# Designing a minibinder against TnpV

The target is the TnpV protein from Actinomycetes, or possibly one domain of it. The site considered here is mostly helical, with loop residues at its edges, and mixes hydrophobic side chains with many acidic ones. A structure prediction model supplies every structure and binding outcome below, and nothing has been measured experimentally.

Target sequence: MSPQTSNEVDPKMKYASMASRYWATYLPSRLETIPVPERRAFFEDLGQQVAEMVDYLAADNLRASSRPHDPPDLTRRRATMARMRAEEEALAELVYLPKERGTLSRETPTTLTSE

Starting binder, 74 residues: MKISVREAMKEMKKFMQEGLLTPFIAMKLLKNRLKADKEGKVNAEALIKGFTPKEREAVESNEELREFLKRFDE

The two are predicted to dock like this:
């Protein structure tokens, strides 16, 4: 039986995929500290943490940018932008850790190896 | 004064870079930080809630990590 899925990408799984790809390319020493059988669960947990942090930061960003007389369309656009900025911040701090020595010339698969 | 969620996130990244935290412990600390923030009770004990004795020792035996935890008690 296949699970019922929507057309929407699960944020947890999106961030997990991004993290595992980046860590495999640029953070091999950190990846090696994680036992192979535990890696899927680790990156799914990391992806969940990124998603929760994005929610937290987005709410904080929106609170800082809210204005009392905004029409509904502008409020919706502010919320979208607040989430985008929150996503960039959470990924930068939790996923995109500094590249390890010997990996600085590498590129992520999405930029170098597209077919 | 208590450090913000953003500052805590940056410090945990720094500790991972320095090898003072494993990725597993850093994620548990961050999860607890967010939960404590939602509950409105942020303190050092909340940050290590649910840690095993080994995990508590790993964090409490290191001076930099002890000082970090103290920042949540202000």
């Amino acid at each position: 039986m296949s699970p019922q899925t929507s057309n929407e990408v699960d944020p947890k799984m999106k961030y997990a995929s991004m993290a595992s790809r980046y860590w495999a390319t640029y953070l091999p020493s950190r990846l090696e500290t994680i036992p192979v059988p535990e890696r899927r669960a680790f990156f799914e947990d990391l992806g969940q943490q990124v998603a929760e942090m994005v929610d937290y930061l987005a709410a904080d960003n929106l609170r800082a940018s809210s204005r009392p007389h905004d029409p509904p369309d502008l409020t919706r656009r502010r919320a979208t932008m607040a989430r985008m900025r929150a996503e960039e911040e959470a990924l930068a701090e939790l996923v995109y850790l500094p590249k390890e020595r010997g990996t600085l010339s590498r590129e992520t698969p999405t930029t170098l190896t597209s077919e | 004064m208590k450090i913000s969620v953003r500052e805590a996130m940056k410090e945990m990244k720094k500790f991972m870079q320095e090898g003072l935290l494993t990725p597993f412990i850093a994620m548990k600390l961050l999860k607890n930080r967010l939960k404590a923030d939602k509950e409105g009770k942020v303190n050092a004990e909340a940050l290590i809630k649910g840690f095993t004795p080994k995990e508590r020792e790993a964090v409490e035996s290191n001076e930099e990590l002890r000082e970090f935890l103290k920042r949540f008690d202000e």

The binder meets the site with two helices. Helix 1 runs from target Y56 and D60, past E93, to the target loop holding L97 and P98. Helix 2 starts near target W23 and F42 and follows the target helix bearing Q49 and M53. Each mutant is made from, and compared with, the parent, meaning the best design so far.

## The contact faces of the two helices

R6Q/F24I/L34K is a far poorer predicted binder than the starting design. In the parent, binder R6 forms salt bridges with target D60 and E89 and a hydrogen bond with N61, while binder F24 and L34 cover hydrophobic surface. Glutamine cannot supply the charge, isoleucine lacks the ring, and lysine brings a charge beside target M53. Any of these could matter, but the mutant cannot be placed reliably on the target.

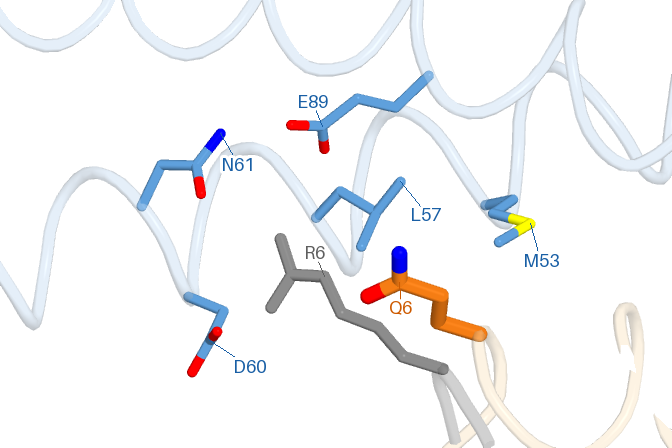
R6Q near target D60, N61 and E89, with the old side chain in gray, the new one in orange and target residues in blue. Here and below, any dashes link polar atoms that lie close in one sampled model; the discussion ignores those that don't recur across predictions.

K13R/P23R/L34E also underperforms badly in silico, with no dependable binding mode. Binder P23 originally rests against target W23 and F42, and binder L34 against target M53 and Y56. Charged replacements plausibly suit neither patch. K13R keeps its charge, but its effect cannot be separated from the others.

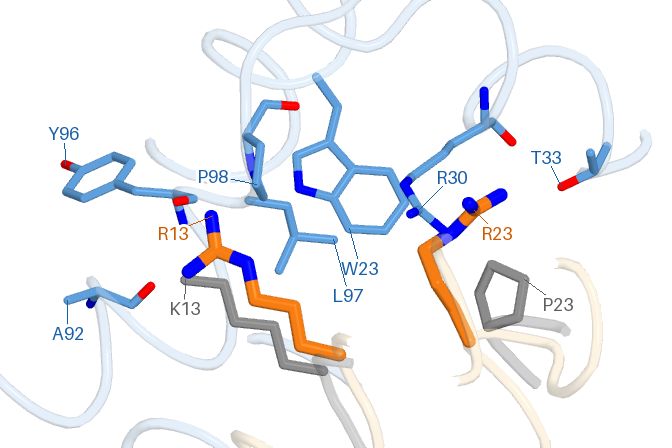
P23R and K13R, with the mutant laid onto the parent's pose, near target W23, R30, A92 and L97.

P23I/M27A/L34I is a poorer predicted binder than the parent. Both isoleucines keep the old contacts, and binder I23 also reaches target L46. However, the short A27 gives up methionine's contacts with target F42 and L46, and binder F24 comes away from target I34 and F42. Thinner coverage of this hydrophobic patch may outweigh the gains.

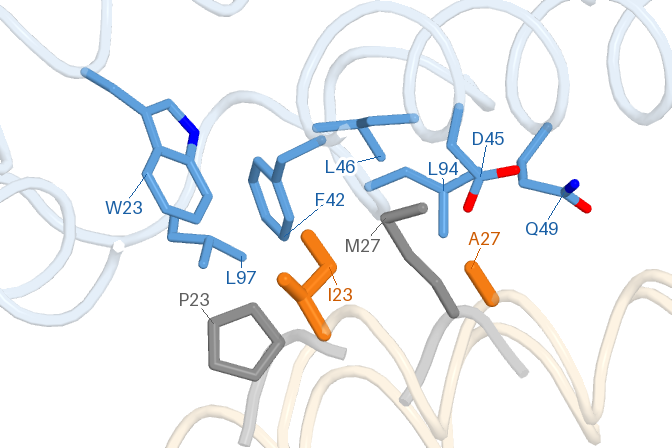
P23I and M27A beside target W23, F42, L46 and Q49.

With F24Q/L34I/D37K, the design underperforms in silico. Binder Q24 still touches target F42 but loses I34, and the binder's new I34 keeps target M53 but loses Y56. Binder K37 lies against target Y56, as the aspartate does. Reduced nonpolar contact is a likely cost.

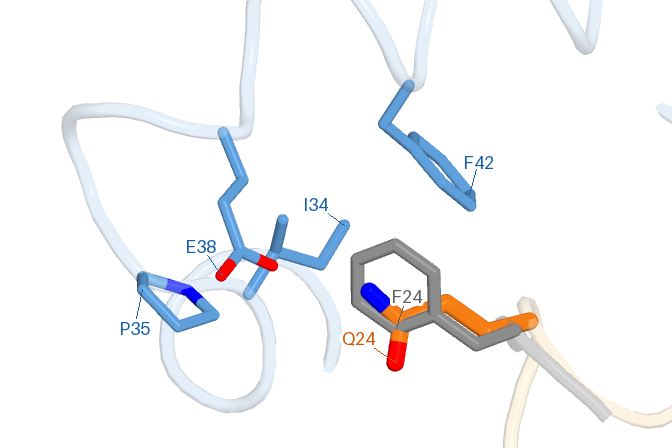
F24Q beside target I34, P35, E38 and F42.

K13G/L30Y/L34Y gives a poorer predicted binder too. Binder K13 hydrogen-bonds to the backbone of target A92 and lies along E93 and L97, whereas glycine only grazes E93 and generally destabilizes helices. Both leucines contact target M53, but neither tyrosine does: binder Y30 meets target Q49 and L94, and binder Y34 meets target E52. The larger rings may fit less well around that methionine.

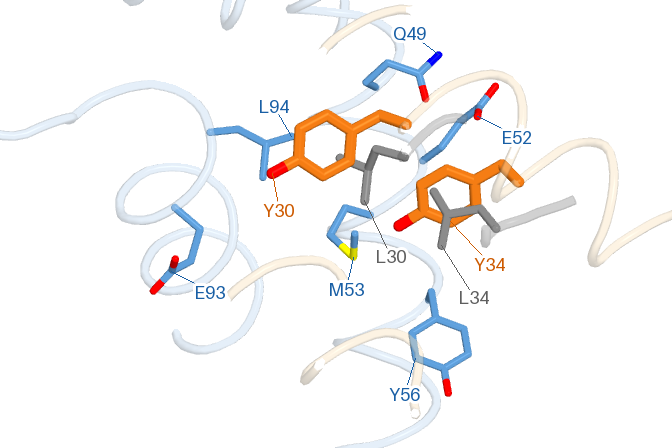
L30Y and L34Y among target Q49, E52, M53 and L94.

## Helix 1 and the surface around target M53

M9H/K10H/K31T underperforms the parent by a wide margin in silico. In the parent, binder M9 sits among target M53, E89, E93 and L94, binder K10 only brushes E93, and binder K31 rests on target Q49. A rigid, polar histidine may fit poorly where flexible methionine lies, although there is no trustworthy pose to confirm this.

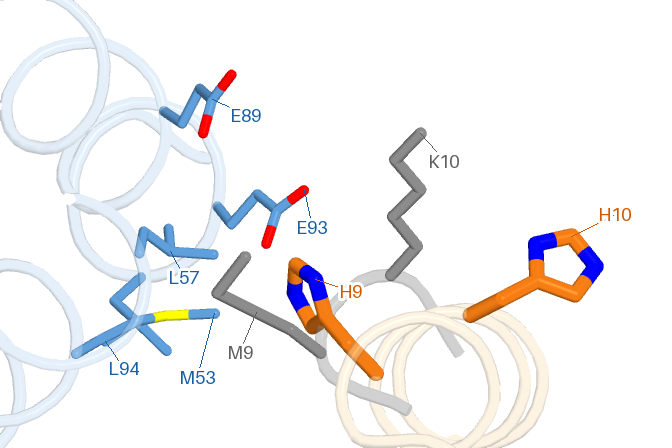
M9H and K10H near target M53, E89, E93 and L94.

V5I/M9N/K31T is a better predicted binder and becomes the parent. Binder I5 offers a slightly larger hydrophobic group to the same target residues, M53 and Y56. Binder N9 touches only target M53 and E93, and binder T31 stays on target Q49. Farther away, binder F24 adds contacts with target P35 and E38. These changes arrive together, so this comparison credits none of them individually.

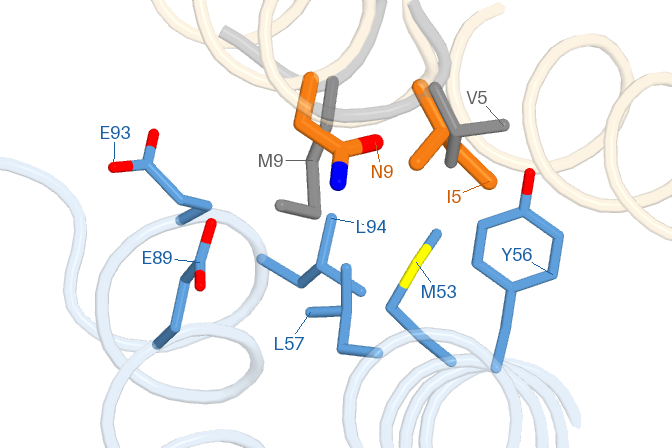
M9N and V5I facing target M53, Y56 and E93.

The single reversion N9M makes a far poorer predicted binder. Methionine regains target E89 and L94, so the local contacts do not explain the result. Meanwhile, binder F24 loses target I34, P35 and E38, which suggests that the binder seats differently. Asparagine is favored in this particular background and stays.

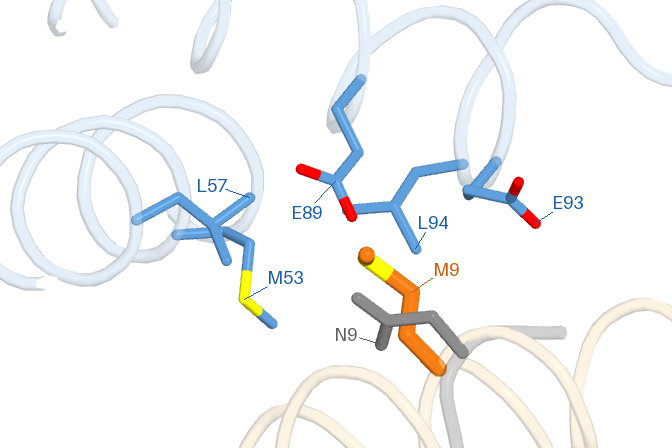
N9M among target M53, E89, E93 and L94.

R6M, on its own, underperforms severely in silico and leaves the binder without a reliable placement. Methionine might mimic arginine's nonpolar contact with target L57, but it cannot replace the salt bridges to D60 and E89 or the hydrogen bond to N61. This polar network appears to anchor helix 1.

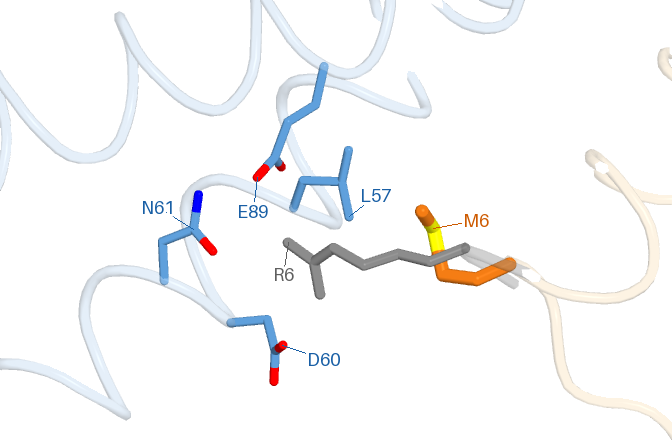
R6M beside target L57, D60, N61 and E89.

I5Y/K10N/K38Y is a much poorer predicted binder, and its position on the target is uncertain. Tyrosine may crowd the space that binder I5 fills against target M53 and Y56. K38Y removes a salt bridge to target E52, and K10N takes further positive charge away from an acidic surface.

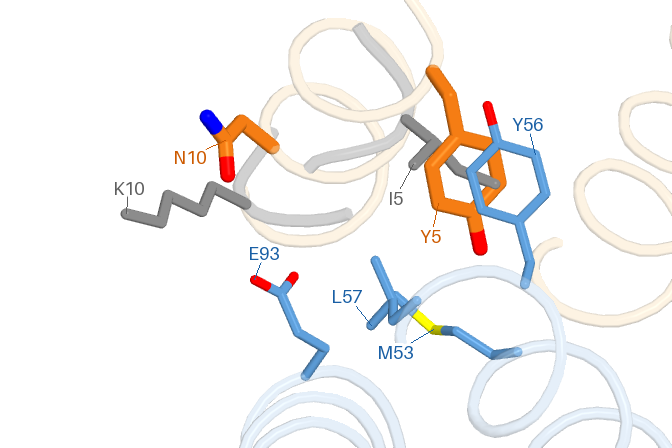
I5Y and K10N near target M53, Y56 and E93.

## Helix 2 along target F42, D45 and Q49

In silico, K13T/F24L/R33T greatly underperforms the parent. Binder F24 spans target I34, P35, E38 and F42, whereas leucine reaches only F42. Binder T13 hydrogen-bonds to the backbone of target E93 instead of A92 and loses L97. Binder R33 has only a marginal contact with target Y56 to lose, so the other two changes seem the likelier causes.

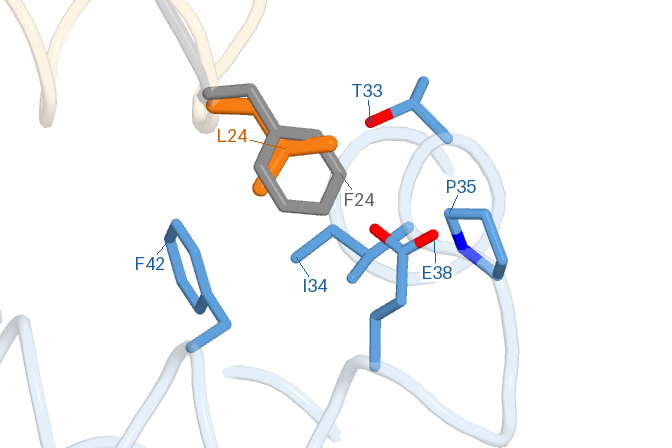
F24L against target I34, P35, E38 and F42.

T31K outperforms the parent in silico and is carried forward. Threonine touches only target Q49, while the restored lysine keeps that contact and extends to a salt bridge with target D45. The change is isolated, and its benefit probably comes from combining reach with complementary charge. The parent now differs from the start by V5I/M9N.

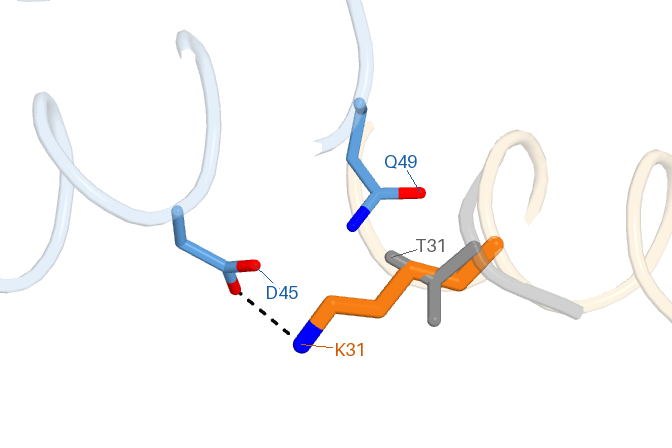
T31K beside target D45 and Q49.

I5V/N9M/F24P is a far poorer predicted binder. Binder V5 keeps the same partners and M9 gains several, but P24 retains only target F42, and binder P23, M27 and K31 each lose contact as well. Removing the aromatic ring and placing a second proline after P23 may unsettle the start of helix 2.

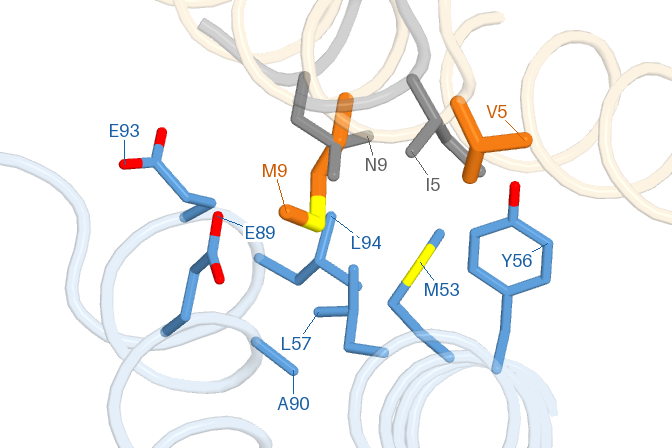
N9M and I5V near target M53, Y56, L57 and L94.

## Helix 1 toward target R30 and L97

I5W/N9S/M16D underperforms heavily in silico. Binder D16 forms a salt bridge with target R30 but gives up methionine's contact with L97. Binder W5 stays on target M53 and Y56, S9 scarcely reaches target E93, and binder R6 no longer nestles against target L57 and E89. The new salt bridge apparently cannot offset looser packing along helix 1.

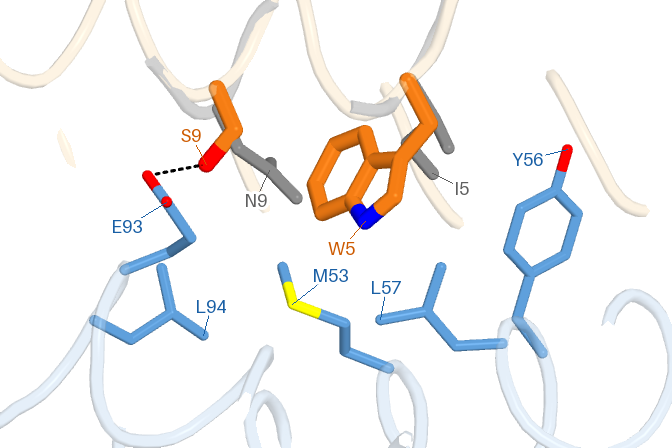
I5W and N9S facing target M53, Y56, L57 and E93.

N9M/K10R/M16Q yields a better predicted binder, which becomes the parent. Binder Q16 hydrogen-bonds to and lies against target R30 while keeping L97, and binder L21 gains a backbone hydrogen bond with R30. Binder M9 contacts target M53, L57, E93 and L94, where asparagine in the parent touches only E93. Binder R10, like the lysine before it, hardly meets the target. No single change can take the credit, but since N9M alone is harmful in an earlier parent, its effect may depend on the surrounding sequence.

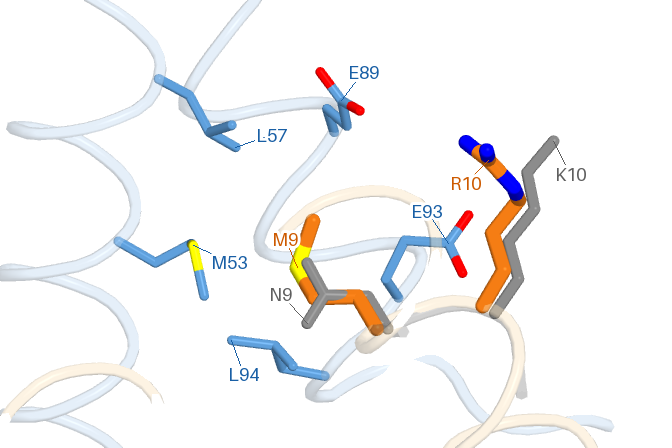
N9M and K10R near target M53, L57, E93 and L94.

K13L/Q17M/F24R is a much poorer predicted binder, and it sits differently on the target. Binder L13 cannot make lysine's hydrogen bond to target A92, and R24 finds no stable partner. Binder position 17 leaves target P98 for W23, R30 and F42. Although binder R10 gains a salt bridge with target E93, Q16 trades its hydrogen bond to target R30 for one to Q49. The new contacts seem a poor exchange for those lost.

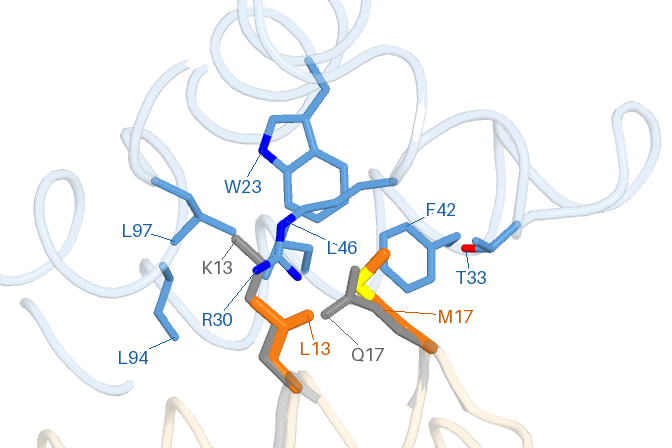
K13L and Q17M, with the parent laid onto the mutant's pose, near target W23, R30, F42 and L97.

## Helix 2 beside target E52 and Y56

L34Y underperforms the parent in silico. Leucine rests on target M53, whereas tyrosine lies against E52 and Y56, and the salt bridge from binder K38 to target E52 disappears. The ring probably costs both a hydrophobic contact and a neighbor's charge pair, so leucine stays.

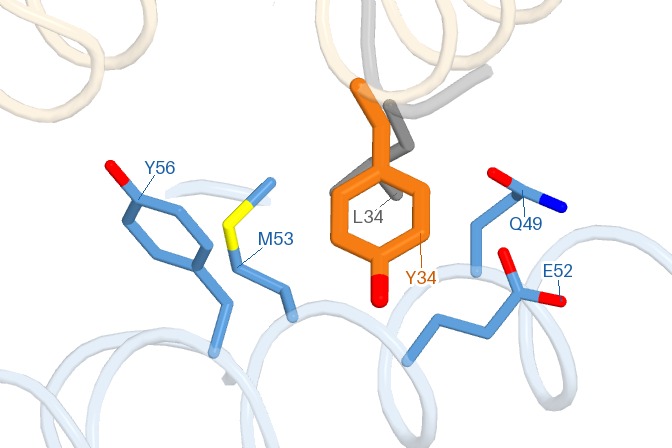
L34Y among target Q49, E52, M53 and Y56.

## The interface as a whole

The best design overall is the one produced by N9M/K10R/M16Q, a far better predicted binder than the start, with a confidently modelled interface. Positions 9 and 31 have returned to their original residues, so the net changes are V5I/K10R/M16Q.

Final sequence: MKISIREAMREMKKFQQEGLLTPFIAMKLLKNRLKADKEGKVNAEALIKGFTPKEREAVESNEELREFLKRFDE

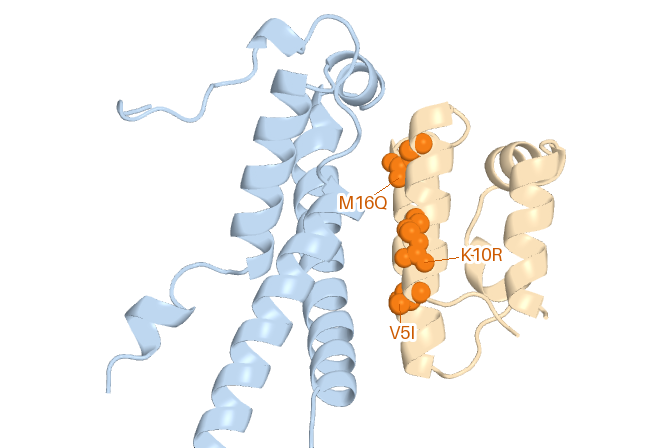
The final complex, with the target in pale blue, the binder in pale orange and side chains that differ from the start as orange spheres.

The predictions favor long, positively charged binder side chains that reach the target's acids. The clearest evidence is for R6, paired with target D60 and E89, and K31, paired with target D45. Less direct evidence supports binder K38 at target E52, K13 at the backbone of target A92, and a neutral hydrogen-bonding Q16 between target R30 and L97.

They also favor well-fitted hydrophobic groups: an aromatic F24 across target I34, P35, E38 and F42, binder P23 and M27 around target F42, and medium-sized aliphatic residues at binder positions 5, 30 and 34. Binder position 9 can hold asparagine or methionine, depending on the rest of the sequence.

Designs fare worse in the predictions when they remove the charge at binder position 6 or put tyrosine at 34. Judging from combined changes, it is also best to avoid replacing F24, shortening K13 or M27, placing large rings at 5 or 30, and introducing charge at 23 or 34.